# Residue swaps in a nanobody against a TonB C-terminal domain

The surface covered by the binder was a mixed one. Neighbouring strands offered a greasy patch of leucine, valine and alanine, interrupted by an arginine and bordered by threonines and an aspartate. A loop rich in proline and leucine lay along one edge, and a helix supplied another aspartate and threonine. The target was a TonB C-terminal domain-containing protein from a Betaproteobacteria bacterium; TonB proteins pass energy from the inner membrane to transporters in the outer membrane. The binder was a nanobody, a single antibody domain that reaches its target mainly through three loops, CDR1 to CDR3.

All structures and binding outcomes described here were computed, and none was measured.

Target sequence: MAPAPKPAPPPQAVKPAPPAEPVNPLKSMARDAKEYRKDAARHLYNKYPDKVFAGKLPPMLKAVGVIDVVVGPNGQVLELIWARPPRHVPEVMRDIEAMIRQAGPFPAPVNLRRVTYTETWLWHKSGQFQLDTLTEGQN

Starting binder sequence: QVQLQESGGGLVQAGGSLRLSCAASGSLSNAHFTGWYRQAPGKQRELVAVILGERTAYADSVKGRFTISRDNAKNTVYLQMDSLRPEDTAVYYCNAFYRRGGYHDYWGQGTQVTVSS

Predicted structure:
């Protein structure tokens, strides 16, 4: 039994539209999330070259965490979801979240419009990091 | 659901060796990473060693003394602990994280390692 239609509410004053989001010149031509992961990881390395641990896995590893970054059509960070939080080091969780947000916008996923970027962060005691995507082959 | 069961802990003299085992009820070759953590009395749990893909990594405090390995046929991960020191005294926990078929983070119940002077 369908409910009766409600009368339309009276028009409300329309707030000014927020400013248009800046045009993001970075584009990713990835056709799936696996390809996009490489572009997003490279973007993070380009944003934080002094914080990337060069070479093989750091010998003084403090944390391993897995996070999902939901990336919108203009590369904006829409949501951060921890798939596996490094709960024993909540300060590292906060640092990773801040670094991801400050690296926004990511390359715009022009072929996907929206994509979830899943990444494993390997966090060194010094505060340097590596990303699984760029230290390994295929996942 | 994967169950992890540690074994091989015990009392050992400083300078000695122990080998911890962690038997898994599911495939460890499908895990995204497998590792060992430890928690000493009054301290936070800390990462000891991890296998991620073909790579291994170690906490600084155990590098050169501990070796992590995995036997896929036995579904078992090992921690070989050599040159043990009293500061290695802790409960050691096996961990396996999976991302195929959803995110799953499994922990064992732990095994006590006590290193006497």
């Amino acid at each position: 039994m369908a409910p009766a239609p409600k009368p339309a509410p009276p028009p409300q004053a329309v707030k000014p539209a927020p400013p248009a989001e800046p045009v993001n010149p970075l584009k990713s031509m990835a056709r799936d999330a696996k390809e996009y992961r490489k572009d997003a990881a490279r973007h993070l390395y380009n944003k934080y070259p002094d914080k990337v641990f060069a070479g093989k896995l750091p010998p003084m590893l403090k944390a391993v965490g897995v996070i999902d970054v939901v990336v919108g059509p203009n590369g904006q960070v829409l949501e951060l979801i921890w798939a596996r939080p490094p709960r024993h080091v909540p300060e590292v969780m906060r640092d990773i979240e801040a670094m991801i947000r400050q690296a926004g916008p990511f390359p715009a996923p022009v072929n996907l419009r929206r994509v979830t970027y899943t990444e494993t962060w390997l966090w060194h005691k010094s505060g340097q990091f590596q990303l699984d995507t760029l230290t390994e082959g295929q996942n | 659901q994967v169950q992890l069961q540690e074994s091989g802990g015990g009392l050992v003299q400083a300078g000695g060796s122990l080998r911890l085992s962690c038997a898994a009820s599911g495939s460890l070759s499908n895990a995204h990473f497998t590792g060992w953590y430890r928690q000493a009395p009054g301290k936070q749990r800390e990462l000891v060693a991890v296998i991620l893909g073909e790579r291994t990594a170690y906490a600084d405090s155990v590098k050169g003394r501990f070796t992590i390995s995995r036997d896929n046929a036995k579904n078992t991960v090992y921690l070989q602990m050599d040159s043990l020191r009293p500061e290695d005294t802790a409960v050691y926990y096996c961990n396996a994280f999976y991302r195929r078929g959803g995110y799953h983070d499994y922990w064992g119940q732990g095994t006590q390692v006590t290193v006497s002077s």

Residue numbers run sequentially along each chain as shown, not by an antibody numbering scheme.

In the starting model, CDR1 placed binder F33 against target V64 and R84, while binder H32 hydrogen-bonded to target T120. From CDR2, binder L52 met D132 and binder R55 reached L57 and T135. In CDR3, binder F97 covered V66, A83 and R84, binder Y103 engaged D68, T118 and A83, and both N95 and D105 of the binder addressed R84. Framework residues Y37, L47, D60 and K63 added contacts with R84, L61, M60 and P59 of the target. Each round below changed one or two binder residues in the current lead, which at first was this starting design.

## 1. L52V/F97P

Two swaps were made together. In CDR2, L52 lay against target D132; valine kept a nonpolar side chain but shortened it. In CDR3, F97 covered target V66, A83 and R84; proline replaced its aromatic ring with a small, rigid one.

Predicted affinity decreased by a large margin, and the starting design remained the current lead. The model did not settle on a reliable placement for either new residue, so their contacts could not be compared. Loss of the broad aromatic surface at position 97 may have contributed, but the round could not separate the two swaps.

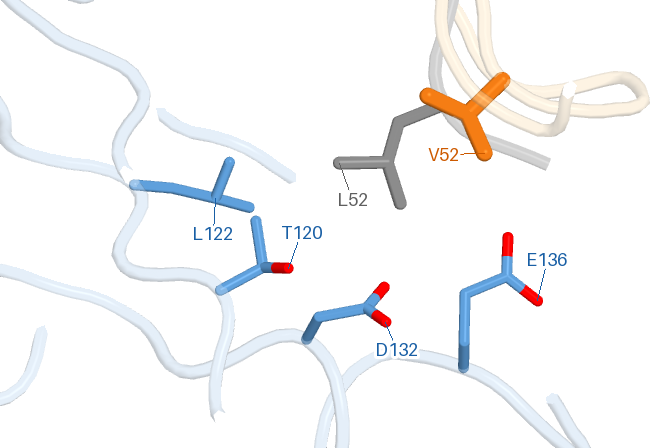
Close-up of L52V, with the variant laid onto the earlier design's pose: the old side chain is gray, the new one orange, and target residues T120, L122, D132 and E136 blue. Each close-up shows one of several predicted models, with close polar atoms joined by dashes; the text counts only contacts that most of the models share.

## 2. L52G

This round changed position 52 alone. The leucine that met target D132 was replaced by glycine, which has no side chain beyond a hydrogen.

The variant ranked far lower in predicted affinity, so the swap was not carried forward. Glycine's placement was again uncertain. The likely reason is that it had no nonpolar side chain to offer the target where leucine had been.

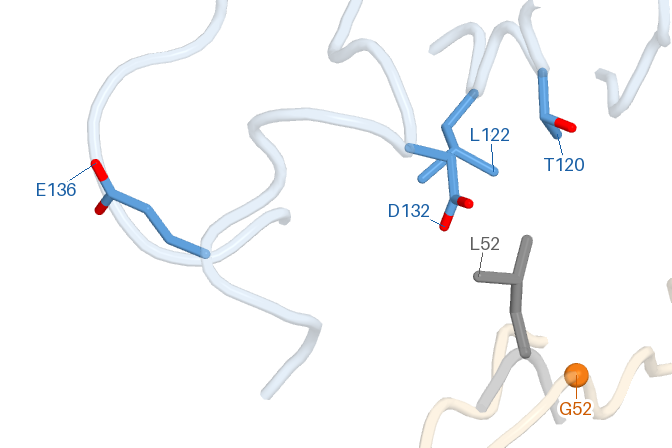
Close-up of L52G beside target residues T120, L122, D132 and E136.

## 3. H32L

Binder H32, in CDR1, hydrogen-bonded to target T120. Leucine is of roughly similar size, but its side chain is purely nonpolar.

The variant scored below the current lead in predicted binding, a plain loss rather than a collapse, and H32 was retained. No dependable position emerged for L32. A leucine side chain cannot form a hydrogen bond, which probably left T120 without its partner.

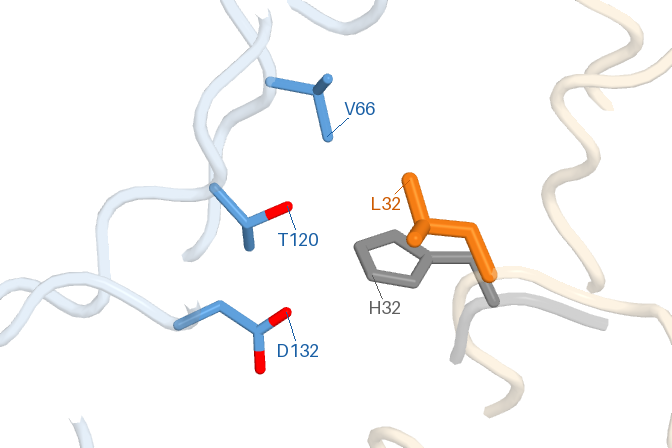
Close-up of H32L beside target residues V66, T120 and D132.

## 4. N95E

Binder N95, at the start of CDR3, hydrogen-bonded to target R84. Glutamate put a negative charge in place of the neutral amide.

Predicted affinity increased, and N95E was carried forward as part of the new current lead. E95 formed a salt bridge with R84, while the salt bridge that binder D105 had made with the same arginine disappeared. The gain plausibly came from opposite charges meeting at position 95, an exchange that appeared worthwhile even with D105 displaced.

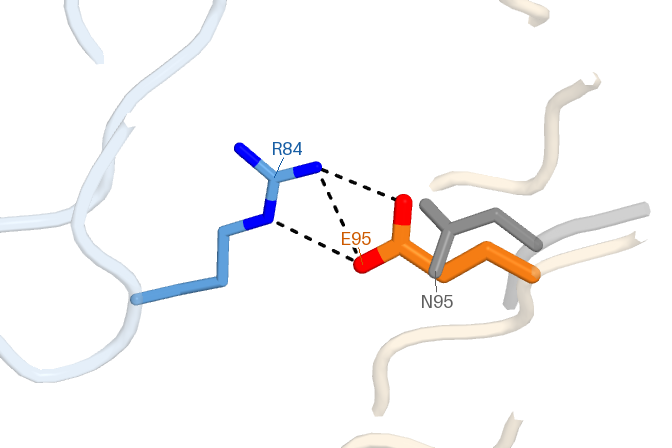
Close-up of N95E beside target residue R84.

## 5. L52F

In the current lead, now carrying E95, binder L52 lay against both L122 and D132 of the target. Phenylalanine kept the position nonpolar but introduced a larger, flat aromatic ring.

The result ranked far below the current lead in the predictions, and L52 stayed. The model gave no trustworthy placement for F52. Being nonpolar was evidently not enough here; the extra bulk of the ring probably suited the site poorly.

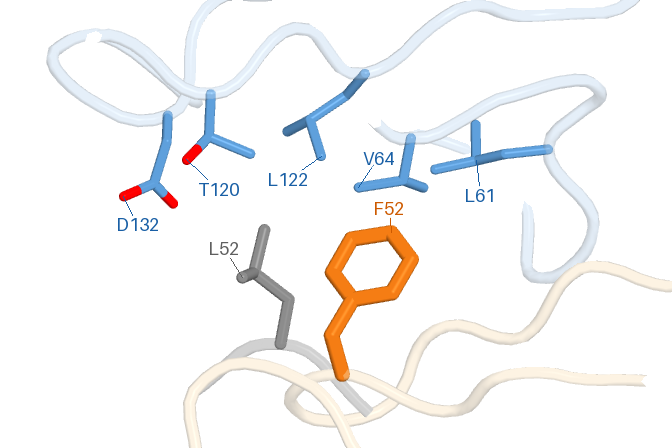
Close-up of L52F beside target residues L61, V64, T120, L122 and D132.

## 6. Y58L/F97I

Binder Y58, in CDR2, joined target L61 through a hydrogen bond between the two backbones, not through its side chain. Binder F97 still covered V66, A83 and R84. The paired swaps replaced both aromatic residues with branched aliphatic ones.

Predicted affinity decreased sharply, and neither swap was kept. Neither L58 nor I97 could be placed with confidence. Isoleucine is nonpolar but lacks an aromatic face, a possible cause of the loss at position 97; even so, the share belonging to each swap remained unknown.

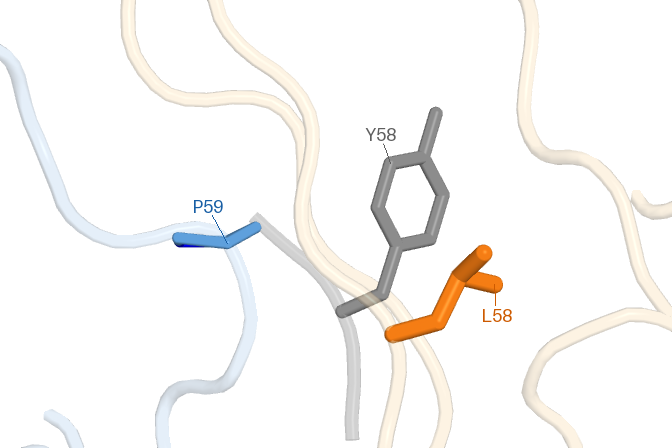
Close-up of Y58L beside target residue P59.

## 7. A57G

Binder A57, in CDR2, rested its small methyl group against target L61. Glycine removed that methyl.

This variant scored above the current lead in predicted binding, and A57G joined N95E in the new one. The contacts did not explain the gain. G57 only grazed L61, and nearby binder R55 gave up a salt bridge with target D132, so on paper the interface had become thinner.

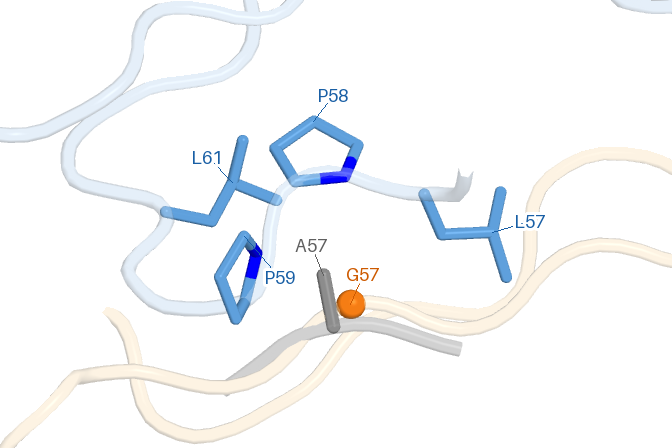
Close-up of A57G beside target residues L57, P58, P59 and L61.

## 8. L52I/R100L

Position 52 was changed again, this time from leucine to isoleucine, a side chain of the same size with its branch moved. Binder L52 was in contact with target D132. The second swap, in CDR3, replaced R100, which had no lasting contact with the target, with leucine.

Predicted affinity was essentially unchanged, and the current lead stood without either swap. I52 found nonpolar neighbours in target V64 and L122, while L100, like the arginine before it, made no lasting contact. Similar size and greasiness probably let isoleucine stand in for leucine.

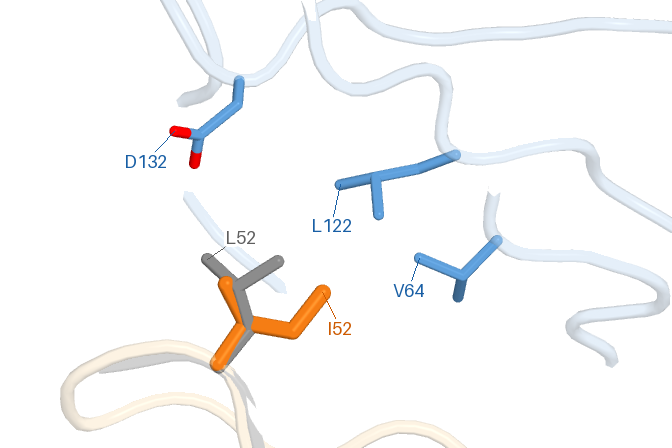
Close-up of L52I beside target residues V64, L122 and D132, with the old binder laid onto the new pose.

## 9. R55F/D105L

In the current lead, binder R55 lay along target L57 and T135 and hydrogen-bonded to Q130 and T135. Binder D105, in CDR3, came only lightly against R84. The swaps replaced one positive and one negative side chain with nonpolar ones.

The pair ranked far lower in predicted affinity and was set aside. F55 settled against L57, L61 and Q138, and L105 touched R84 as lightly as D105 had. Elsewhere, binder R99 formed a salt bridge with D132. The most visible change was at position 55, where phenylalanine could not replace arginine's hydrogen bonds, but the loss could not be assigned to that swap alone.

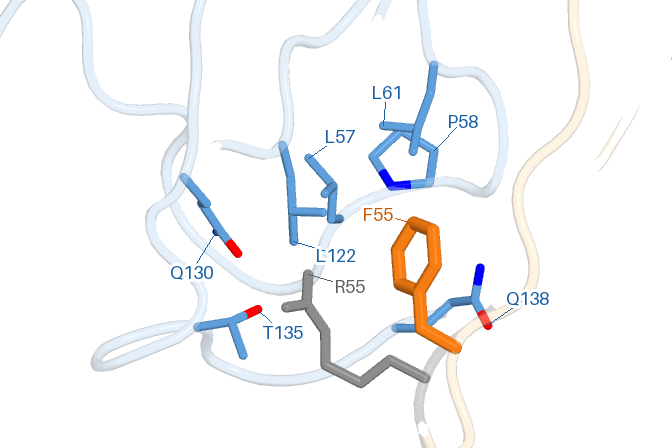
Close-up of R55F beside target residues L57, P58, L61, L122, Q130, T135 and Q138.

## 10. E54R/R99M

Binder E54, in CDR2, had no lasting target contact. Binder R99, in CDR3, sat near target R37, so two positive charges faced each other. The swaps reversed the charge at position 54 and removed it at position 99.

Predicted affinity increased, and both swaps entered the new current lead alongside N95E and A57G. R54 still made no lasting contact, M99 lightly brushed T118, and framework residue K63 of the binder now lay against M60. Relief of the repulsion between R99 and R37 is a reasonable explanation, though the benefit was never separated from that of E54R.

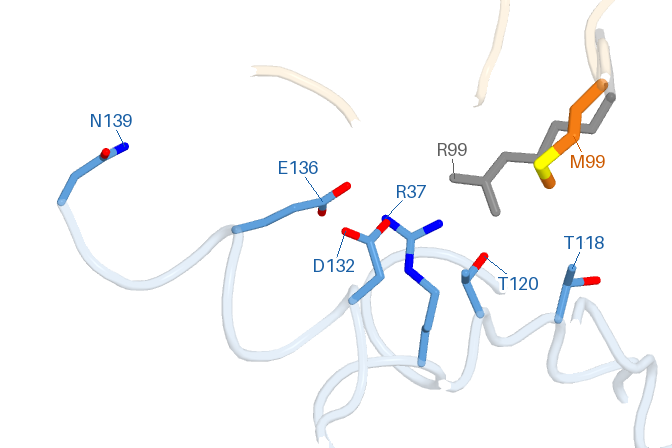
Close-up of R99M beside target residues R37, T118, T120, D132, E136 and N139.

## 11. R54G/E95N

Two positions already altered in the current lead were changed again. Binder R54, without a lasting contact, became glycine. Binder E95, in a salt bridge with target R84, returned to the asparagine of the starting design.

The variant scored below the current lead in the predictions, so R54 and E95 were kept. N95 hydrogen-bonded to R84, and binder D105 recovered its salt bridge with that arginine. G54 lightly touched N139, while K63 moved from M60 to P59. Loss of the charge at position 95 fits the decline and agrees with round 4, but R54G may also have played a part.

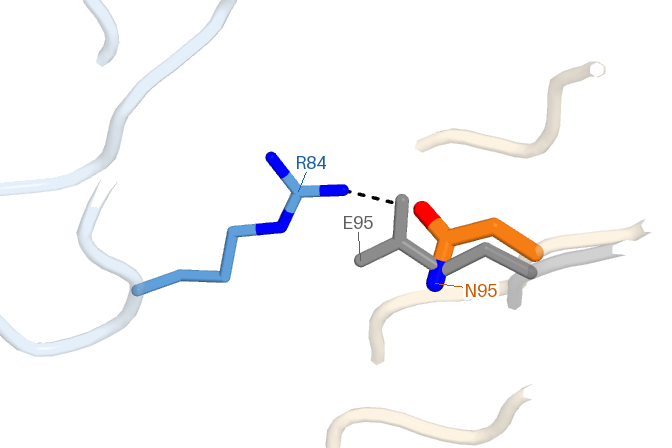
Close-up of E95N beside target residue R84.

## 12. Y103K

Binder Y103, in CDR3, hydrogen-bonded to target D68 and T118 and laid its ring against D68 and A83. Lysine offered a flexible, positively charged chain instead.

Predicted affinity decreased plainly, and the tyrosine stayed. K103 did form a salt bridge with D68 and kept contact with A83, but it had no link to T118, and binder R55 lost its contact with T135. One new charge pair apparently did not make up for tyrosine's combination of aromatic ring and hydroxyl.

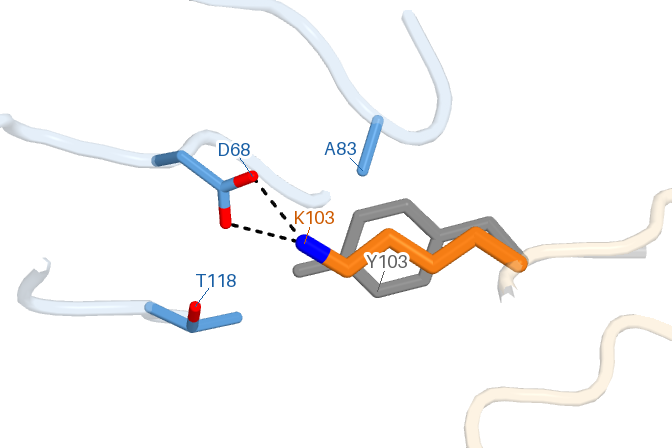
Close-up of Y103K beside target residues D68, A83 and T118.

## 13. F33N

Binder F33, in CDR1, sat against V64 and R84 of the target. Asparagine is smaller and polar.

The variant ranked far below the current lead in predicted affinity, and F33 remained. N33 had no lasting contact with the target, the whole binder shifted in the model, and Y103 lost its hydrogen bond to T118. A small polar side chain probably could not fill the nonpolar role of phenylalanine beside V64.

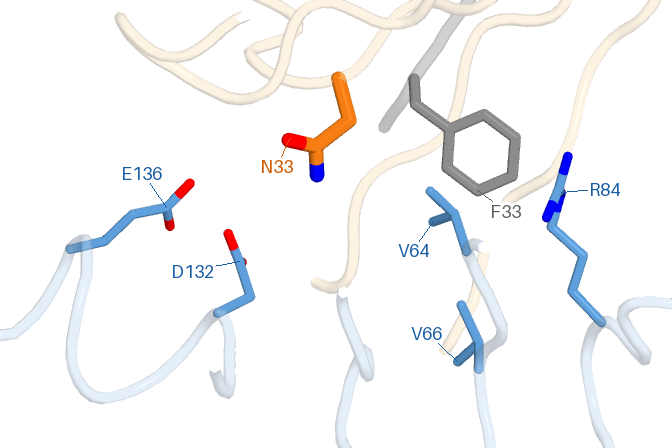
Close-up of F33N beside target residues V64, V66, R84, D132 and E136.

## 14. L52I

The isoleucine from round 8 was tried without a companion. In the current lead, binder L52 lay against target L122 and D132.

The two designs came out level in predicted affinity, so the current lead kept its leucine. I52 held on to L122 and D132 and also met T120, while K63 exchanged M60 for P59. As in round 8, the close match in size and polarity is the likely reason.

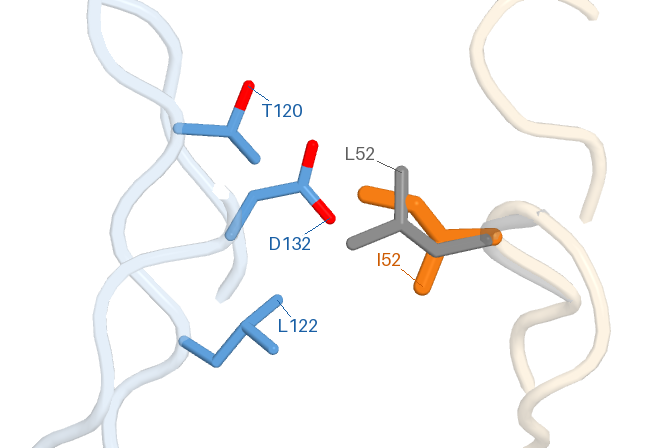
Close-up of L52I beside target residues T120, L122 and D132, with the old binder laid onto the new pose.

## 15. F97E

Position 97 was now changed by itself. Binder F97 covered target V66, A83 and R84; glutamate replaced its ring with a negatively charged chain.

Predicted affinity fell steeply, and F97 was retained. The model was unsure where E97 belonged. Although R84 is positively charged, a charged side chain probably fared badly beside nonpolar V66 and A83.

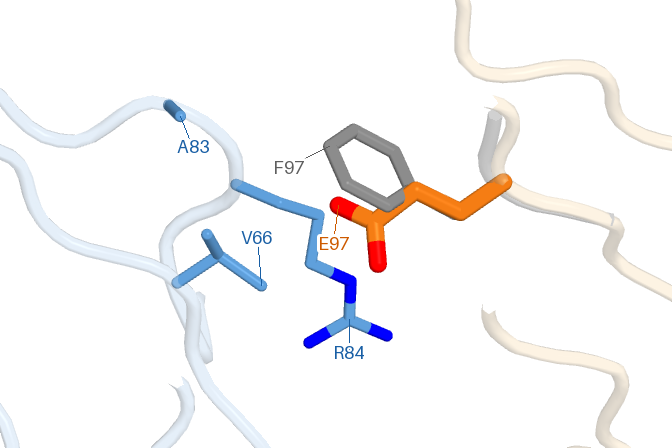
Close-up of F97E beside target residues V66, A83 and R84, with the variant laid onto the earlier design's pose.

## 16. F33M/L52I

Binder F33 met target V64 and R84, and binder L52 met L122 and D132. Methionine gave position 33 a flexible nonpolar chain without a ring, and isoleucine returned at position 52.

The double variant ranked neither clearly higher nor clearly lower in the predictions, and neither swap was adopted. M33 reached V64, V66 and R84, whereas I52 kept L122 but not D132. Both replacements remained sizeable and nonpolar, which may be why the result held.

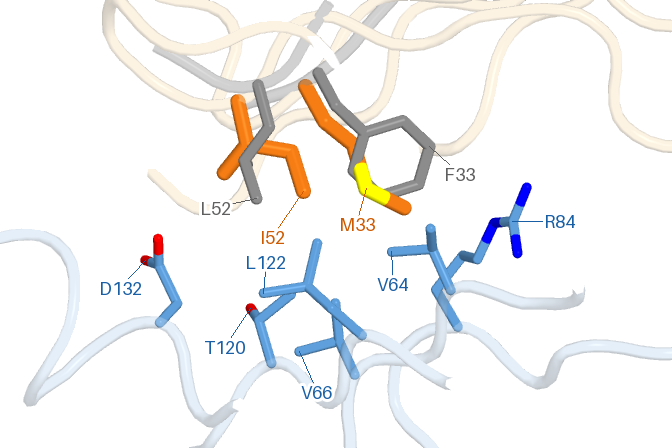
Close-up of F33M/L52I beside target residues V64, V66, R84, T120, L122 and D132.

## 17. D105E

Binder D105, in CDR3, only grazed target R84. Glutamate kept the negative charge on a chain one carbon longer.

Predicted affinity showed no clear change, and D105 stayed in the current lead. E105 formed a salt bridge with a different target arginine, R87. That extra charge pair brought no visible benefit, and the contacts did not show why.

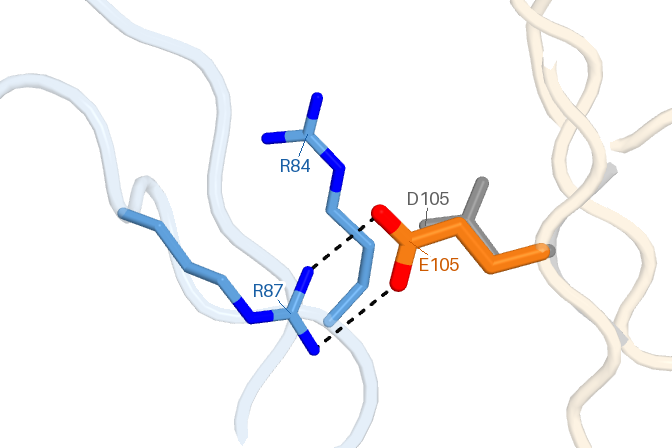
Close-up of D105E beside target residues R84 and R87.

## 18. R55K/F97L

In the current lead, binder R55 formed a salt bridge with target D132 and lay against T135. Binder F97 covered V66, A83 and R84. Lysine preserved the positive charge at position 55, while leucine kept position 97 nonpolar without the ring.

Predicted affinity decreased by a large margin, and both original residues were kept. K55 reproduced the contacts with D132 and T135, but L97 retained only R84, losing V66 and A83. Binder L52 gained a contact with T120. The smaller reach of leucine at position 97 is the likelier cause, though the swaps were not tested apart.

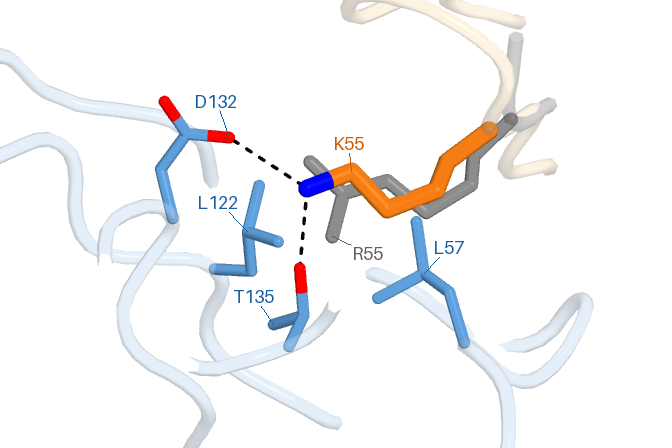
Close-up of R55K beside target residues L57, L122, D132 and T135.

## Final design

The best design overall was the current lead established in round 10, carrying N95E, A57G, E54R and R99M. It ranked far higher than the starting design in predicted affinity, and its interface was modelled with confidence. Its contacts included the E95 salt bridge with target R84, the R55 salt bridge with D132, and a further one between framework D60 and K125.

Final binder sequence: QVQLQESGGGLVQAGGSLRLSCAASGSLSNAHFTGWYRQAPGKQRELVAVILGRRTGYADSVKGRFTISRDNAKNTVYLQMDSLRPEDTAVYYCEAFYMRGGYHDYWGQGTQVTVSS

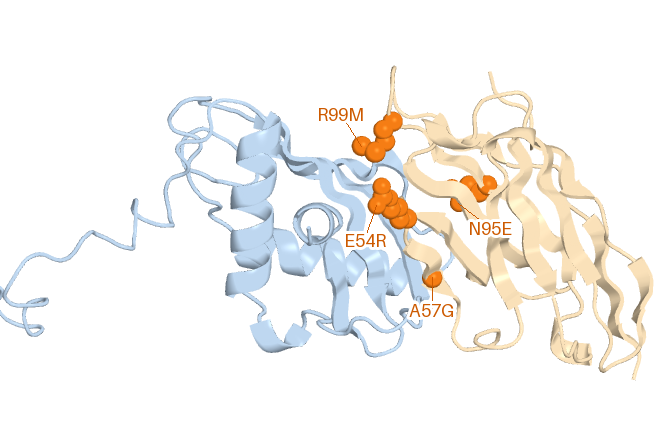
The whole final complex, with the target pale blue, the binder pale orange, and the side chains that differ from the start shown as orange spheres.

## What this target wants from a binder

The predictions favor a nonpolar core built from binder positions 33, 52 and 97. Position 97 called for phenylalanine, against V66, A83 and R84: glutamate alone was far worse, and proline, isoleucine and leucine all appeared in far weaker pairs. Position 33 favored a large nonpolar side chain; phenylalanine served well, methionine held level alongside L52I, and asparagine failed badly. Position 52 accepted leucine or isoleucine but not glycine or phenylalanine, while valine was tested only alongside F97P.

Around that core, the predictions favor polar groups matched to particular target residues. An acidic side chain at position 95 suited R84, tyrosine at 103 suited D68 and T118 better than lysine did, and histidine at 32 was preferred to leucine beside T120. Arginine at 55 had good partners in D132 and T135, but its replacements were tested only in company, so its own importance remains uncertain.

Glycine was favored over alanine at position 57, for reasons the contacts left open. Arginine at 54 and methionine at 99 helped as a pair, and avoiding a positive charge near target R37 is a sensible but unproven reading. Position 105 tolerated either acidic residue. The main things to avoid, on these predictions, are polar or charged replacements in the nonpolar core, and the assumption that any greasy side chain will do: size and shape mattered as well.